# Fitting a minibinder to a glutathione S-transferase family protein

The target is a glutathione S-transferase family protein from Rhizobiaceae, and the binder has 69 residues.

Target sequence: MYILYGGDFTRAPLVQWVLEEGKIKYELRKVDILNGEHRSAEFLAINPAGLVPVLITPEGDALYEVAALMLYLADRHRLTELAPTSTDPDRGHFLSAIFHVAGDIQSEMKRFHFPHRFSLRA

Starting design: MSKRERLQMLHLRLYMKFWREEKKRNPGLSPEARGQRMKEFSKRMEKLIDNYENTSEEDMEEALERFSQ

Co-folded model of the target and the binder:
Amino acid sequence: MYILYGGDFTRAPLVQWVLEEGKIKYELRKVDILNGEHRSAEFLAINPAGLVPVLITPEGDALYEVAALMLYLADRHRLTELAPTSTDPDRGHFLSAIFHVAGDIQSEMKRFHFPHRFSLRA
Amino acid sequence: MSKRERLQMLHLRLYMKFWREEKKRNPGLSPEARGQRMKEFSKRMEKLIDNYENTSEEDMEEALERFSQ
Repeated sequence: MYILYGGDFTRAPLVQWVLEEGKIKYELRKVDILNGEHRSAEFLAINPAGLVPVLITPEGDALYEVAALMLYLADRHRLTELAPTSTDPDRGHFLSAIFHVAGDIQSEMKRFHFPHRFSLRA
Repeated sequence: MSKRERLQMLHLRLYMKFWREEKKRNPGLSPEARGQRMKEFSKRMEKLIDNYENTSEEDMEEALERFSQ
């Protein structure tokens, strides 16, 4: 069974959407981002990168990056109606678009919440 | 989470739904032609997101439905 760590203030709803579309069993565990739970020792033991959302596979692997999680689930569970397979001629354009949109979301979050991290550094 | 960011997340979900609908509706369409239609859809979503202060989630979903006609 999958375990999804996330919450309403994270990108977890995108992963939940794929899980629900594929009728994949999972448990949602909420992480209190506003109070820094994702930086706690308990959470860092689960995901040393401190990233949310994180998906724990049935094998115990901690996976992250929303676009990767969506594609991983679609591939593993053969959800060919959600994403082209690796041999589908549509795959290349699809991957480019998905990662472009996902990258824009992440860049905006970093600029909004951590503006000094986008300045040039010595 | 900002409103613009929520619309960008919706864009990602709607992109996958639109691809599903395009594949069903036009199964024989070449990858180049389908890629172009998907790019046009994404640009439409980006325009709506650029105007996020006046854009609802329903506006984006309605655009998907109209674009799928």

The binder's first helix does most of the touching. Its M9, L12, Y15, M16 and W19 lie along a largely nonpolar target surface that includes L14, W17, M70, L82, F94 and I98. Around this strip, binder R4, R20 and K23 pair with target acids, as does R34 from the second helix.

All structures and outcomes here come from computation, not from experiment. Each variant is compared with the parent, the best design so far.

## Variant 1

E5→K/L12→E/Y15→F/M16→L alters the first helix, where the old residues touch target M109, the patch around I98, and the hollow between W17 and F94. Should these replacements be adopted, the target is predicted to be held more weakly. Binder E12 pairs with target R11 but leaves M70 and I98, and L16 loses target L82. Putting a charge in the nonpolar strip is a likely cost.

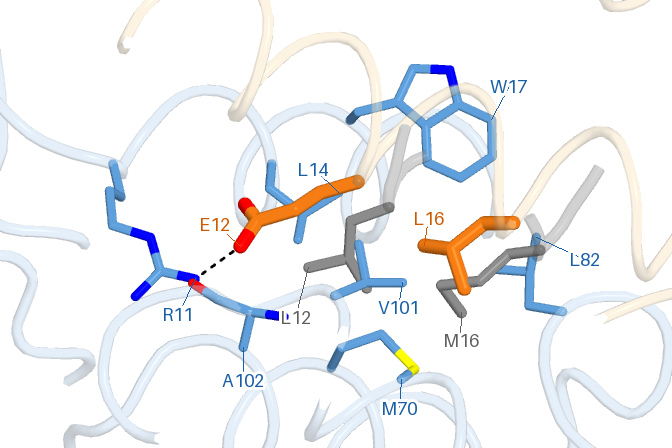
Binder M16→L and L12→E near target R11, L14, M70 and L82, with old side chains gray, new ones orange and target residues blue. Each close-up shows one of several predicted models, with close polar atoms joined by dashes; the text goes by what most predictions agree on, which may be fewer bonds.

## Variant 2

H11→W/R13→K/M16→K/K23→Q changes contacts with target V101, W17, the M70 hollow and D88/D90, respectively. The computed verdict is a large loss, with no reliable placement of the binder. I suspect the lysine at 16, a charge among nonpolar neighbors, though its effect is not isolated.

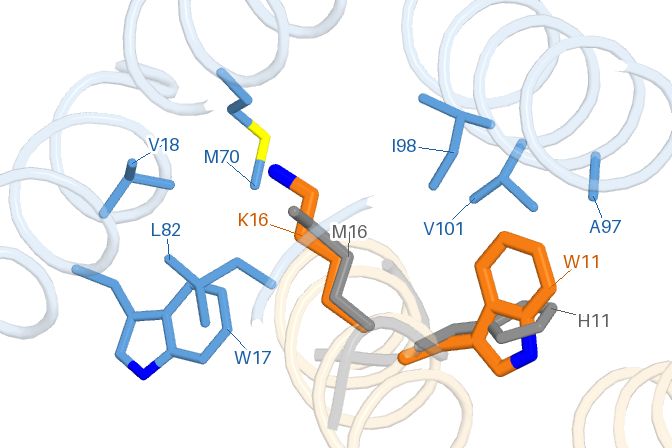
M16→K and H11→W, laid onto the parent's pose, near target W17, M70 and V101.

## Variant 3

In R4→E/M9→F/Y15→R, the old residues pair with target E108, rest against R11, P13 and L14, and cover F94, A97 and I98. Per the model, binding moves sharply downward, and the docking becomes uncertain. Repulsion from E108, crowding at binder position 9 and a charge over nonpolar surface could each contribute.

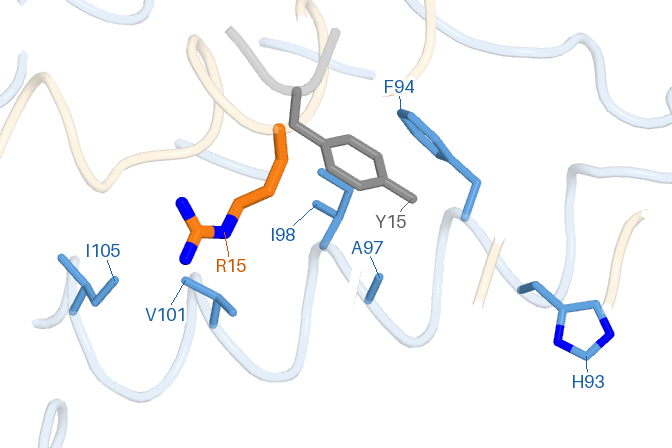
Y15→R near target F94, A97 and I98.

## Variant 4

E5→H/Q8→R/Y15→N replaces residues touching target M109, I105 and the F94 patch. The modeled complex suggests essentially unchanged binding, so the parent stays. Binder R8 bridges to target D104 and E108, while N15 only grazes the surface. The new bridges may offset lost packing, or the tyrosine may matter little.

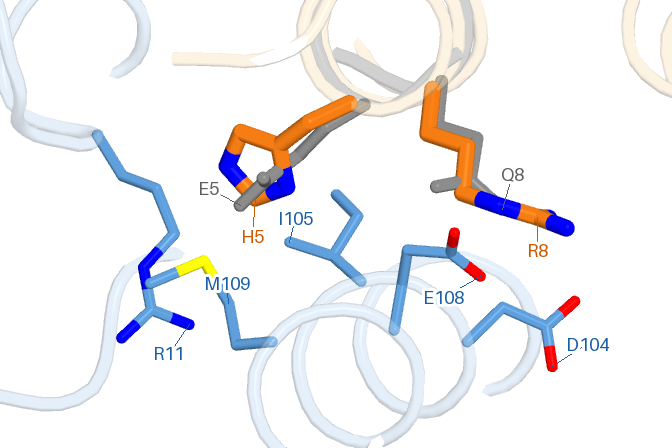
Q8→R and E5→H near target D104, E108 and M109.

## Variant 5

With Q8→F/K23→R/K24→Q, the starting contacts are target I105, the D88/D90 pair and, faintly, E81. Binding is expected to weaken greatly. Binder F8 and R23 keep their predecessors' partners, Q24 makes no lasting contact, and L12 loses target M70. These modest shifts hardly explain so large a drop.

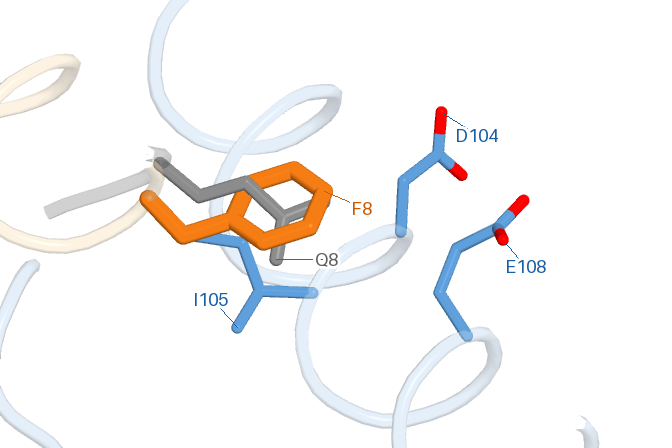
Q8→F near target D104, I105 and E108.

## Variant 6

R4→L/R13→P/M16→F/R34→K involves the bridges to target E108 and D90, plus packing around W17. In short, the prediction is much worse. The pose shifts: binder F16 reaches target A83, but L12 loses V101 and Y15 loses F94. Proline probably disturbs the helix, and the ring may fit the hollow poorly.

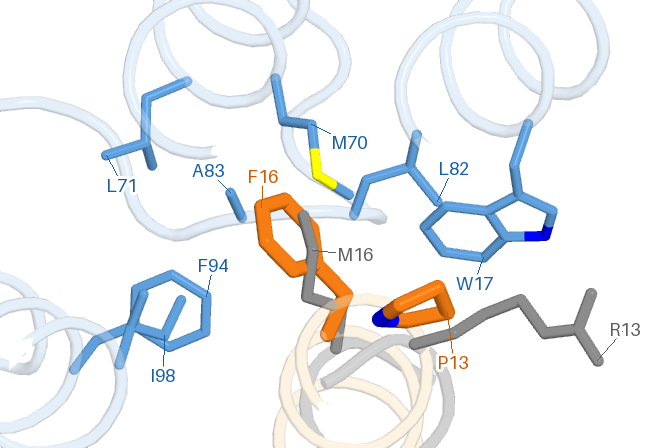
M16→F and R13→P near target W17, M70, A83 and F94.

## Variant 7

K17→R/K23→R/K24→R exchanges lysines that touch target W17, bridge to D88 and D90, and brush E81. With these in place, the target should be held more tightly in the model, and this becomes the parent. Binder R17 and R23 keep the old contacts, while R24 adds a salt bridge to target E81. Arginine's reach and broad charged tip plausibly suit this acidic rim.

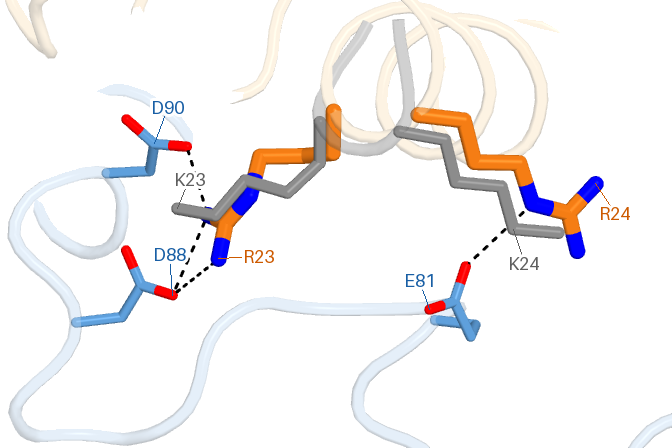
K23→R and K24→R near target E81, D88 and D90.

## Variant 8

R6→E/R20→A removes one arginine that grazes target F9 and another that bridges to E21 and leans on E81. The predicted result is a loss. Binder E6 has no stable partner and A20 scarcely reaches target E81, so the missing E21 bridge is the simplest explanation.

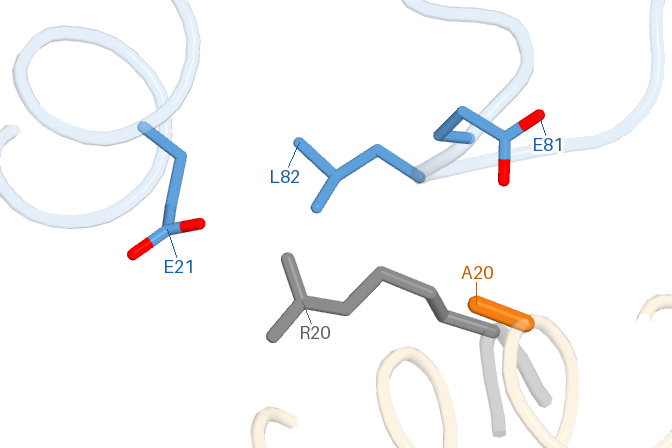
R20→A near target E21, E81 and L82.

## Variant 9

In M9→K/R23→K/E46→N, the methionine lies against target R11, P13 and L14, the arginine pairs with D88 and D90, and the glutamate hydrogen-bonds to H100. Modeled binding falls steeply, leaving no trustworthy pose. Lysine at 23 served in the starting design, so I look first to binder K9, a positive charge beside target R11.

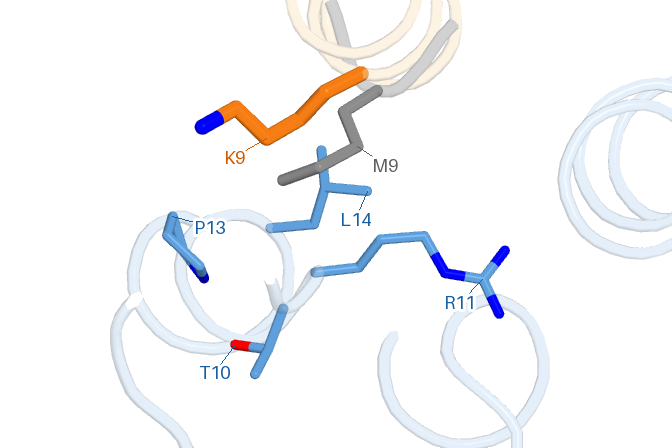
M9→K near target R11, P13 and L14.

## Variant 10

R13→K/E46→R changes residues contacting target W17 and H100, the glutamate also lying near D104. The modeled complex suggests tighter binding, and both replacements enter the parent. Binder K13 stays against target W17, while R46 keeps a hydrogen bond to H100, rests against it and bridges to D104. Turning a like-charge encounter into an attraction probably helps.

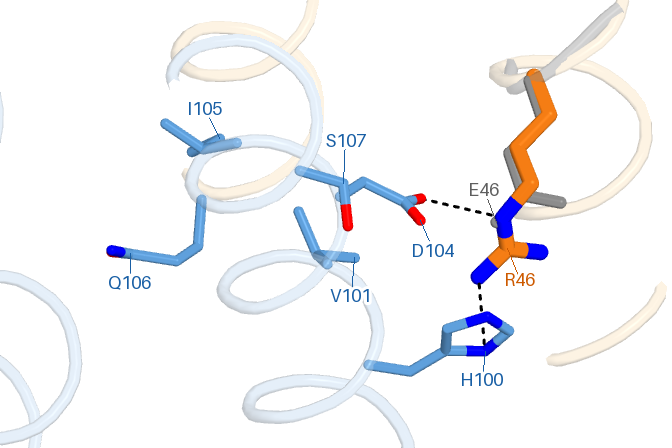
E46→R near target H100 and D104.

## Variant 11

S2→N/E5→D/Q8→F affects a glancing contact with target E108, a bridge now formed with R11, and packing against I105. Once these are applied, predicted binding weakens markedly. Binder D5 keeps the bridge, but F8 turns toward target R11 and V101, and L12 loses V101. Both variants with F8 fare badly, hinting that the ring disturbs neighboring packing.

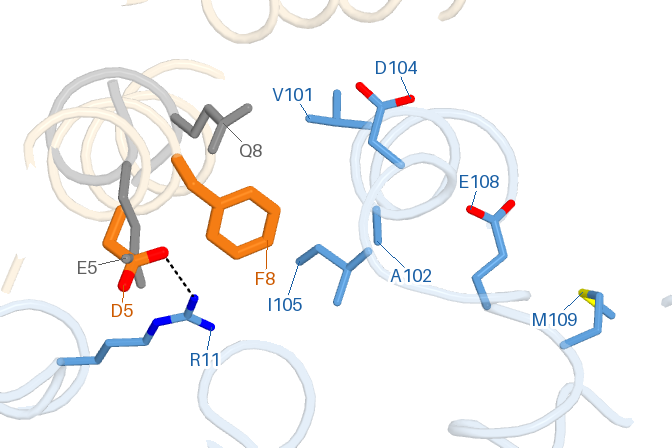
Q8→F and E5→D near target R11, V101 and I105.

## Variant 12

M16→Y/R34→K/R46→Q replaces the methionine in the target's M70 hollow and the arginines paired with D90 and D104. My summary of the prediction: far worse. Binder Y16 spreads to target A83 and I98, and K34 keeps its bridge, yet R23 and Q46 lack the parent's salt bridges. The ring may wedge the helix aside, although variant 6 shares both an aromatic here and K34, so the two cannot be separated.

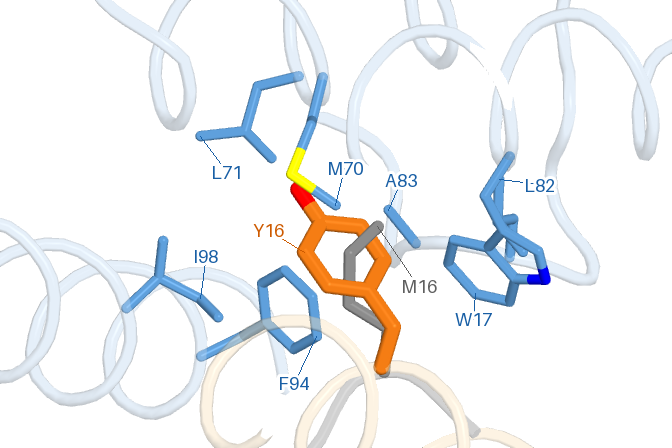
M16→Y near target M70, A83, F94 and I98.

## Variant 13

K13→S/W19→I/R24→N alters contacts with target W17 and E81, along with a tryptophan that spans E81 to P84, touches F94 and hydrogen-bonds to D90. The hold on the target is expected to be far weaker, and no dependable complex emerges. Isoleucine can supply neither the indole's broad face nor its hydrogen bond, making it my leading suspect.

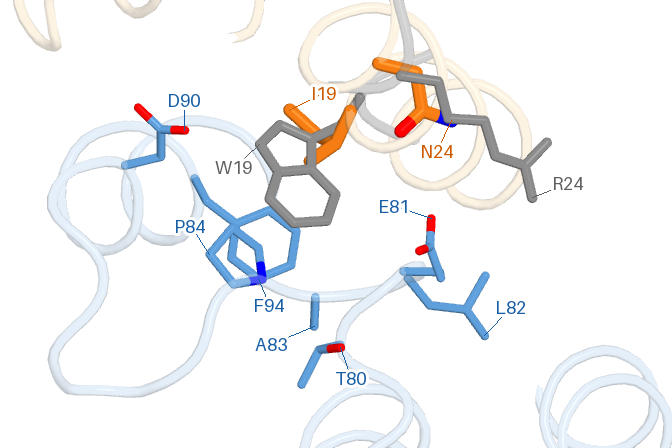
W19→I and R24→N near target E81, P84, D90 and F94.

## Variant 14

M38→W/S42→D changes second-helix residues with no regular target contact in the parent. The computation returns a loss. Binder W38 reaches target F94, and D42 brushes H100 and V101. Meanwhile binder W19 trades its D90 hydrogen bond for the target's T80 backbone, and R23 leaves D88 and D90. The added bulk may displace better interactions.

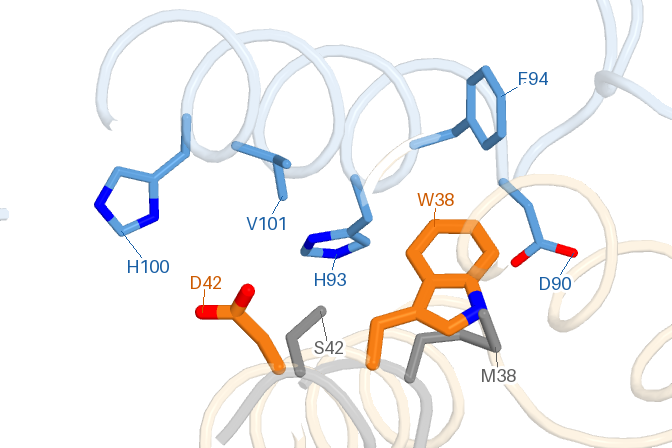
M38→W and S42→D near target F94, H100 and V101.

## Variant 15

Q8→P/R20→E replaces the residues against target I105 and E21/E81. Per the model, binding drops a long way. Binder P8 still touches target I105, but the bridges from binder positions 5, 20 and 24 disappear. Proline likely strains the helix, while glutamate faces an already acidic rim.

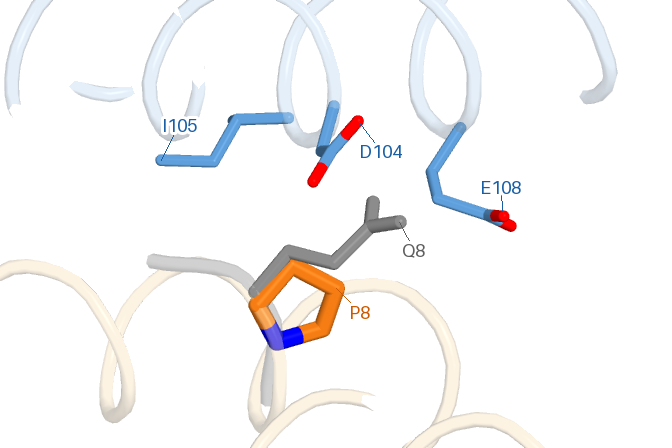
Q8→P near target D104, I105 and E108.

## Variant 16

Y15→T/S42→D/K43→R/K47→A changes the tyrosine over target F94, A97 and I98, and second-helix residues without persistent contacts. The modeled complex suggests tighter binding, so all are carried forward. Binder T15 touches only target I98, D42 grazes H100 and V101, and R43 and A47 stay clear. Binder M9 regains target P13 and R46 bonds to the H100 backbone, although the bridges from R4 and E5 go. A smaller residue at 15 may let the helices settle, but the contacts do not establish the cause.

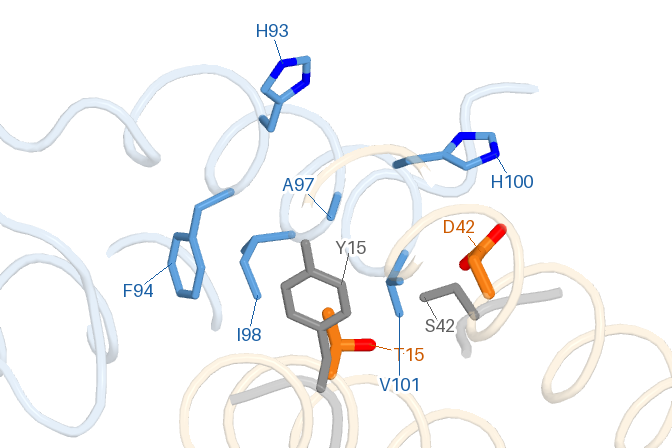
Y15→T and S42→D near target F94, I98, H100 and V101.

## What the target wants

The best design is variant 16, which also carries the replacements from variants 7 and 10. It is predicted to bind far better than the start, with a confidently modeled interface.

Final design: MSKRERLQMLHLKLTMRFWREERRRNPGLSPEARGQRMKEFDRRMRALIDNYENTSEEDMEEALERFSQ

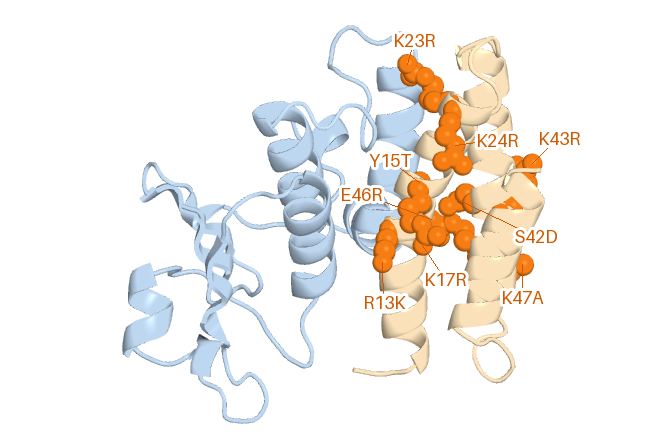
The final complex, target pale blue and binder pale orange, with side chains that differ from the start as orange spheres.

Because replacements came in groups, single-position preferences remain inferences. The predictions favor keeping the binder's nonpolar core: M9 against target P13 and L14, L12 against M70, I98 and V101, flexible M16 between W17 and F94, and W19 along the E81–P84 loop, hydrogen-bonded to D90. Binder position 15 needs no ring, since threonine serves in the best design.

Around that core, the predictions favor long, positive side chains: binder R20 facing target E21, R23 and R34 facing the D88/D90 patch, R24 near E81, R46 beside H100 and D104, and K13 and R17 against W17.

They disfavor designs with charges at binder positions 9, 12 or 16, aromatic rings at 8, 16 or 38, proline in the first helix, or loss of W19 or R20. Extra contact seems to help only when it leaves the core and its surrounding salt bridges in place.